# Mutating a minibinder against a Sel1 repeat family protein

The starting design is an 88-residue minibinder that lays its fourth strand alongside a strand of the target, a Sel1 repeat family protein, with its second helix resting on the same stretch. All structures and binding effects here are computed, not measured, and may be mistaken.

Target: MLYGSKSGLDTEESVVYNFNQLERRAKDLIKAGRSADAIKIYLFMADGDQSLDGGYLGERLGICYEAIGDLHAAKYWYGRAVEENPDVRLASAEARVRLGEVSIHDIVDLAGK

Starting binder: MSLKEKLEKVAERIKEEFGEKVKVKVEFDEKKNLYRIFINFPGSKGLIIVKVKKGIPIVGVQQIGGHPNEEEVDRYNNKLIKILKELL

Binder P57, V59 and V61 make backbone hydrogen bonds along target V15 to F19. From the helix, binder N77 hydrogen-bonds to target N18 and N20, E70 and D74 form salt bridges with target R24, and I81, L84 and K85 cover target V16. Binder I49 and K53 meet an acidic target loop at D49 and D47, respectively.

Each candidate is built from, and compared with, the best design so far: the incumbent. Mutations always refer to the binder.

## K51→E, P57→E and I81→T

The predicted effect of K51→E, P57→E and I81→T on target engagement is a large drop, with no reliable pose. K51 only grazes target D47 and Q50, P57 belongs to the strand pairing, and I81 rests on target V16 and N18. Adding acid near an acidic loop or shrinking the cover over a valine could each hurt, but their effects cannot be separated.

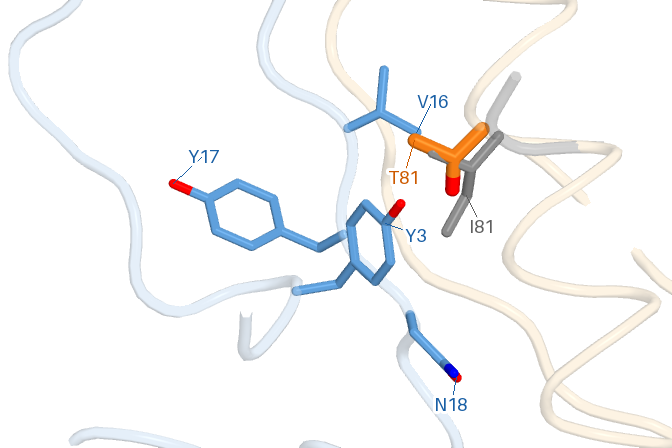
I81→T near target V16, Y17 and N18, with the old side chain gray, the new one orange and target residues blue. Dashes in these pictures mark polar contacts in a single prediction; the description keeps to bonds found in a majority of the models.

## I64→K

Should I64→K be made, recognition of the target is predicted to improve. The isoleucine on strand 4 has no lasting contact, whereas lysine forms salt bridges with target D49 and D53. Binder R36 also gains a hydrogen bond to the target G48 backbone, while binder K53 loses its bridge to target D47. A positive charge seems to suit this acidic loop, and K64 is carried forward.

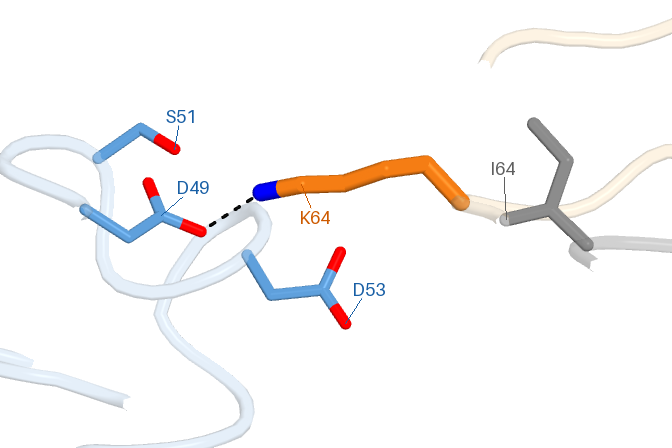
I64→K beside target D49, S51 and D53.

## I56→G, P57→I and L80→I

The variant with I56→G, P57→I and L80→I shows improved predicted binding and becomes the incumbent. I57 keeps proline's contacts with target S14 and V15 and adds a backbone hydrogen bond to target E13. Proline has no backbone NH, so replacing it plausibly extends the strand pairing, though no mutation is isolated here.

Position 56 is marginal before and after, and helix position 80 makes no steady contact. Elsewhere, binder K51 settles against target D47 and Q62 hydrogen-bonds to target D53, while I58 leaves target V15.

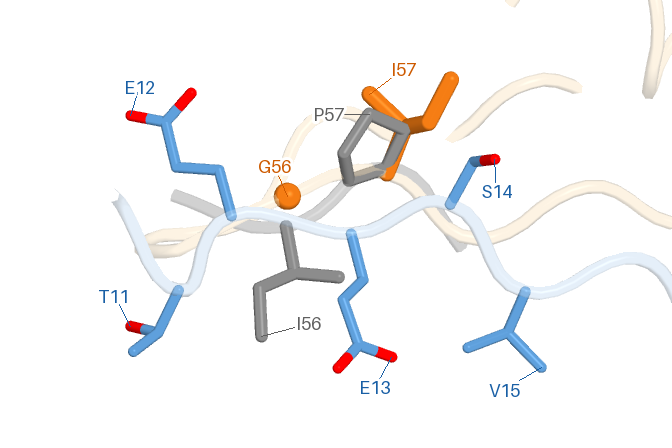
P57→I and I56→G along target T11 to V15.

## I49→R

Given I49→R, the candidate is expected to fall short of the incumbent. On strand 3, isoleucine lies against target G48 and D49. Arginine instead reaches target F19 and bridges to D49 and D53, but binder R36 loses its hold on target G48 and Q50, and binder L47 leaves target D49. The new salt bridges apparently do not repay the disturbed fit around the loop.

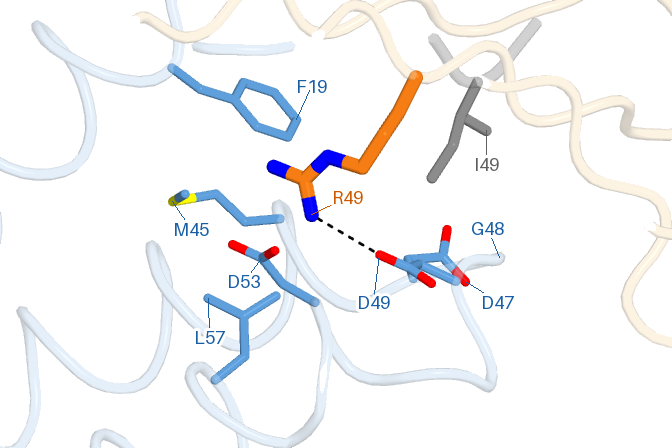
I49→R among target F19, G48, D49 and D53.

## N77→M

N77→M is worth a look, because it sharply impairs predicted binding. Asparagine hydrogen-bonds from the helix to target N18 and N20, whereas methionine only brushes N18 and the binder adopts a different pose. Methionine cannot reproduce the amide's hydrogen bonds, which probably help position the helix.

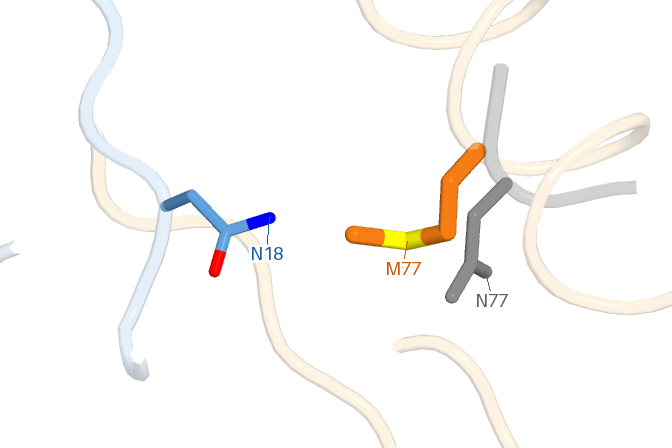
N77→M near target N18.

## K32→F

With K32→F, predicted target engagement falls far below the incumbent's. This loop lysine forms a salt bridge with target D47 in the incumbent. Phenylalanine lies against target G48 and Q50 instead, the pose shifts, and binder R36, L47 and I49 lose packing against the target loop. An aromatic ring seems a poor exchange for the charge pair.

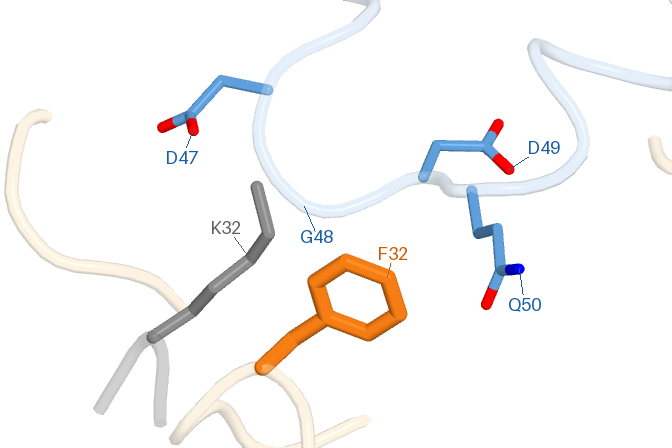
K32→F beside target D47 to Q50.

## R36→D, G55→D and I58→Y

Should R36→D, G55→D and I58→Y be made together, predicted recognition deteriorates severely, leaving no dependable pose. In the incumbent, R36 on strand 2 holds target G48 and Q50, G55 bonds to the target E13 backbone, and I58 sits against target Y17 and F44. Charge repulsion or crowding by tyrosine could each contribute.

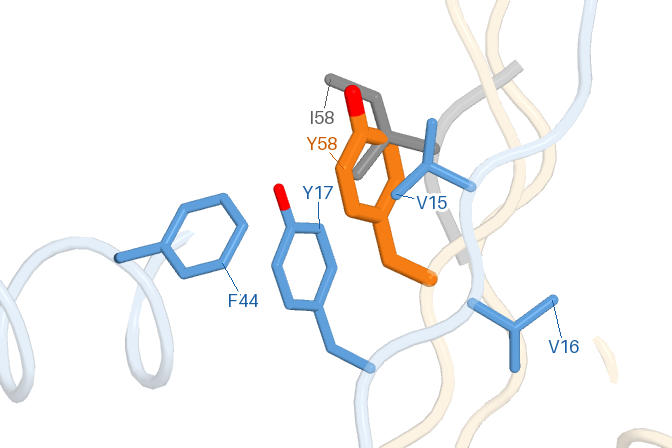
I58→Y near target V15, Y17 and F44.

## D74→E

The D74→E variant shows essentially unchanged predicted binding, so D74 stays. Both acids hydrogen-bond to target N18 and bridge to target R24. The longer glutamate also reaches target Q21, without evident benefit, suggesting that this helix position allows some variation in length.

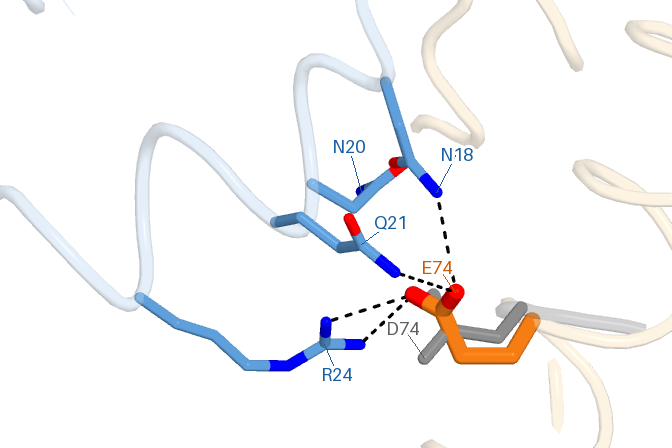
D74→E with target N18, Q21 and R24.

## I49→V

Given I49→V, the candidate is expected to fall far short of the incumbent. Valine is just one carbon smaller, yet it keeps no steady contact where isoleucine meets target G48 and D49. The pose shifts, and binder R36, L47 and K51 lose packing on the loop. Together with the arginine result, this suggests a close requirement for size and shape.

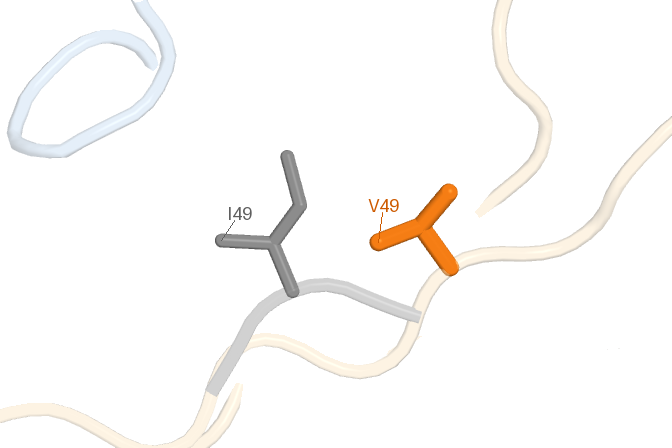
I49→V, with no target residue close enough to be drawn.

## R36→P

R36→P is worth a look, because it greatly weakens predicted binding and yields no reliable pose. Proline cannot supply arginine's hydrogen bond to the target G48 backbone or its reach to Q50. It may also distort strand 2, so this result alone does not show how much the side chain matters.

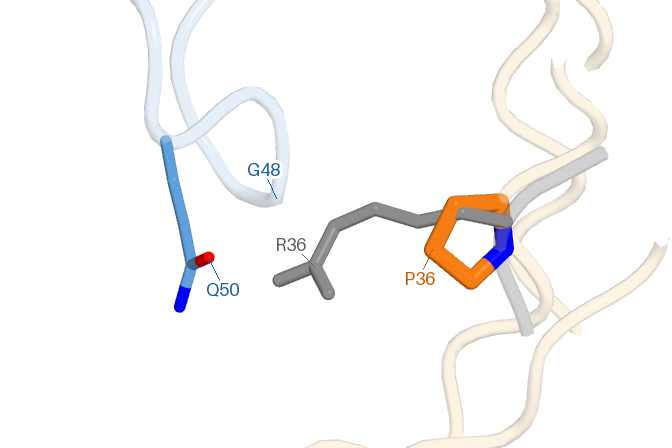
R36→P near target G48 and Q50.

## R36→V, I49→V and N77→M

The predicted effect of R36→V, I49→V and N77→M on engagement is a steep decline, and no trustworthy pose emerges. The original residues hold the target's G48 to Q50 stretch and its N18 and N20. Since I49→V and N77→M each do badly alone, little can be learned about V36.

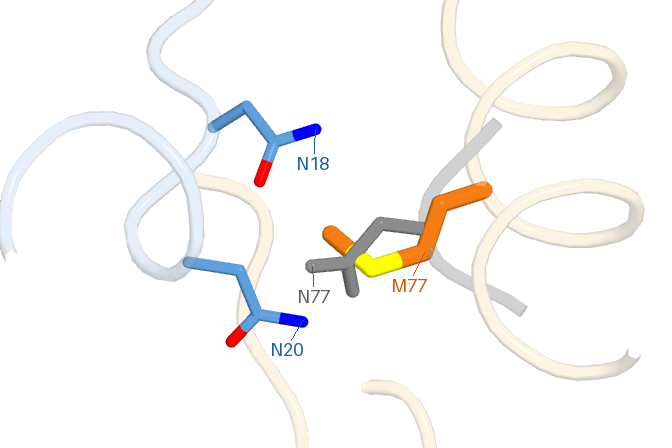
N77→M with target N18 and N20.

## V59→Q, K64→R and E70→M

Should V59→Q, K64→R and E70→M be combined, recognition is predicted to deteriorate greatly, with no well-defined pose. V59 pairs with target V15 and Y17 and touches V16, K64 bridges to target D49 and D53, and E70 bridges to target R24. Glutamine favors strands less than valine does and methionine removes a charge, while arginine keeps one. The responsible mutation remains unknown.

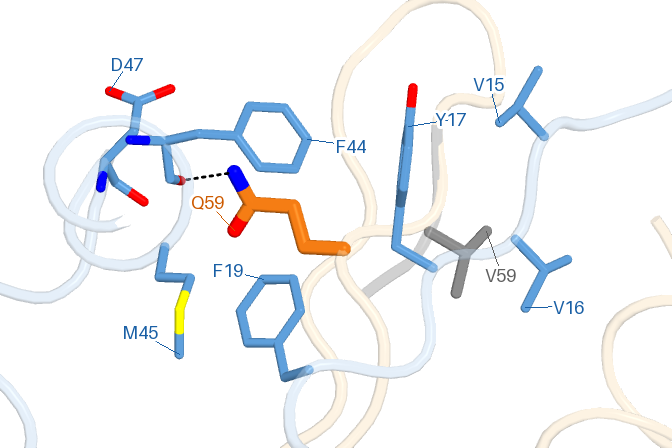
V59→Q near target V15, V16, Y17 and F44.

## D74→K

The D74→K variant shows greatly reduced predicted binding. Aspartate's links to target N18 and R24 disappear, lysine finds no stable partner, and the pose shifts, costing packing at the acidic loop too. Because glutamate is tolerated, the likely problem is placing a positive charge opposite target R24.

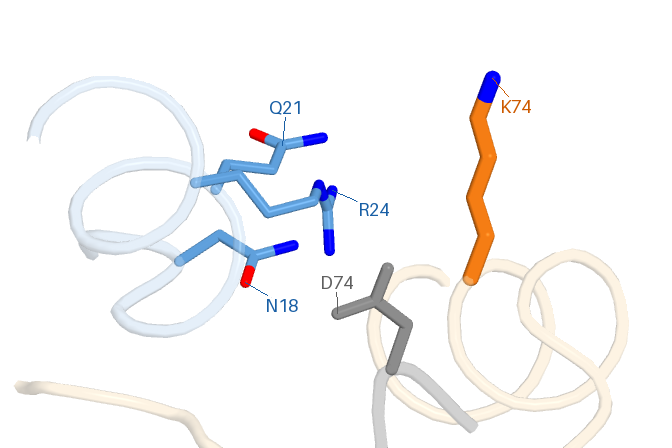
D74→K with target N18, Q21 and R24.

## R36→N

Given R36→N, the candidate is expected to trail the incumbent by a wide margin. Arginine's contacts with target G48 and Q50 vanish, asparagine makes no lasting replacement, and the binder sits differently. Asparagine can donate hydrogen bonds, but it is neutral and probably too short to do so here.

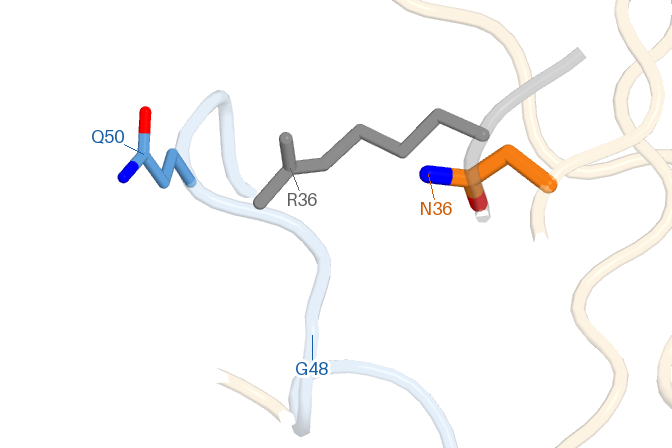
R36→N near target G48 and Q50.

## Q62→R

Q62→R is worth a look, because it improves predicted binding. Glutamine on strand 4 touches target F19 and hydrogen-bonds to D53. Arginine keeps the F19 contact, adds target M45, and forms salt bridges with target E23 and D53. Its long stem and charged tip appear to suit this mix of hydrophobic and acidic residues. Binder K64 gives up its bridge to target D53 but keeps D49, and R62 joins the incumbent.

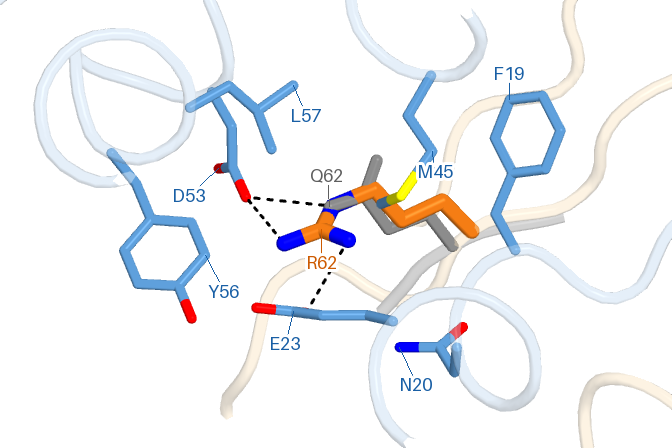
Q62→R among target F19, E23, M45 and D53.

## R36→K

With R36→K, predicted target engagement drops far below the incumbent's. Arginine now hydrogen-bonds to both the target G48 backbone and Q50, whereas lysine bridges to target D49 instead. Binder K32 loses its bridge to target D47, and L47 and I49 lose packing on the loop. Charge alone seems insufficient: arginine's reach and broad hydrogen-bonding tip probably matter.

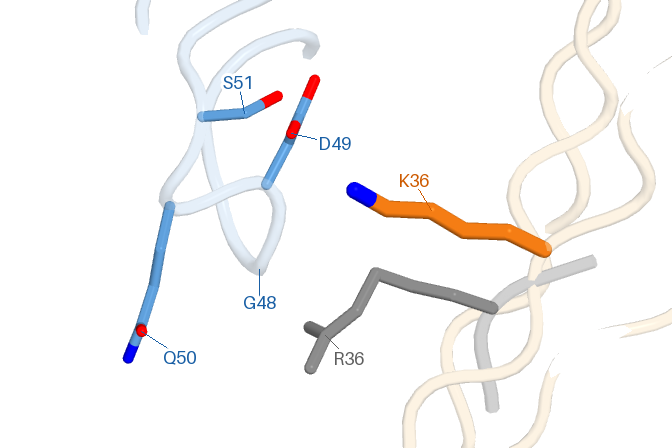
R36→K beside target G48, D49 and Q50.

## R36→L, E70→D and K85→R

Should R36→L, E70→D and K85→R be made, predicted recognition deteriorates sharply. The pose shifts, L36 fails to hold target G48 and Q50, and the shorter D70 loses target R24. At helix position 85, arginine stays on target V16, bonding to its backbone in place of lysine's hydrogen bond to target S5. Losing R36 is a reasonable suspect given the single mutations there, but the others may contribute.

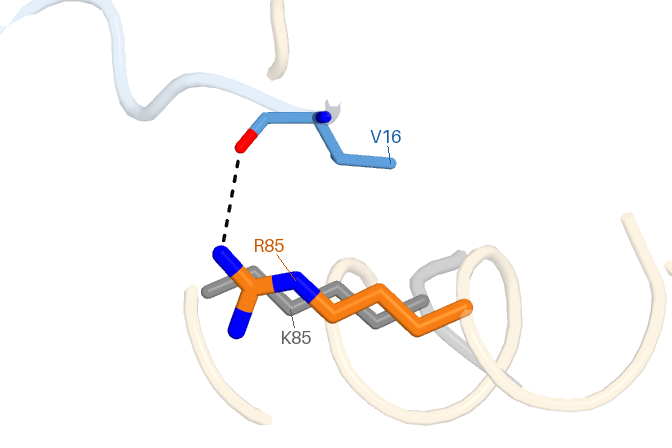
K85→R near target V16.

## G60→V, Q63→D and K85→E

The variant with G60→V, Q63→D and K85→E shows much weaker predicted binding. Position 60 makes only glancing contact either way, D63 loses the backbone-mediated bond to target N20, and E85 keeps target V16 but loses S5. The pose shifts, and binder I57 and V59 lose backbone bonds to target E13 and V15, respectively. The strand pairing appears to fray, though no single mutation can be blamed.

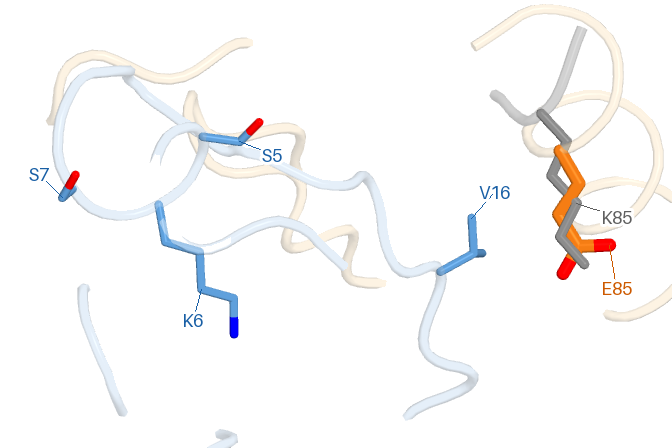
K85→E near target S5, K6 and V16.

## The resulting design

The best design is the Q62→R candidate, which also carries I56→G, P57→I, I64→K and L80→I. It is predicted to bind far better than the start, with a confidently modelled interface.

Final binder: MSLKEKLEKVAERIKEEFGEKVKVKVEFDEKKNLYRIFINFPGSKGLIIVKVKKGGIIVGVRQKGGHPNEEEVDRYNNKIIKILKELL

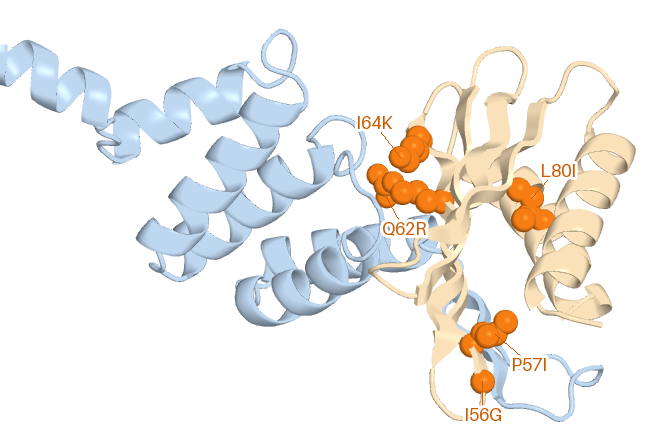
The whole final complex, with the target pale blue, the binder pale orange and side chains that differ from the start as orange spheres.

## What this target wants

The predictions favor continuous backbone pairing from binder G55, I57, V59 and V61 to target E13 through F19. The best design has β-branched hydrophobic residues along this strand, with I58 against target Y17 and F44, though these choices are not tested singly.

Around the target's acidic loop, they favor carefully placed positive side chains: lysine at binder 32 and 64, and arginine at 36 and 62. Even lysine does not substitute at 36. Binder 49 does best as isoleucine, ahead of both the smaller valine and the charged arginine.

On the binder helix, they favor asparagine at 77 for target N18 and N20, and either acid at 74 for target R24. Binder E70 also meets R24, while I81 and K85 cover target V16.

The models argue against a positive charge at binder 74, hydrophobic replacements for K32 or N77, and any new contact that comes at the cost of the close fit around target G48 to Q50.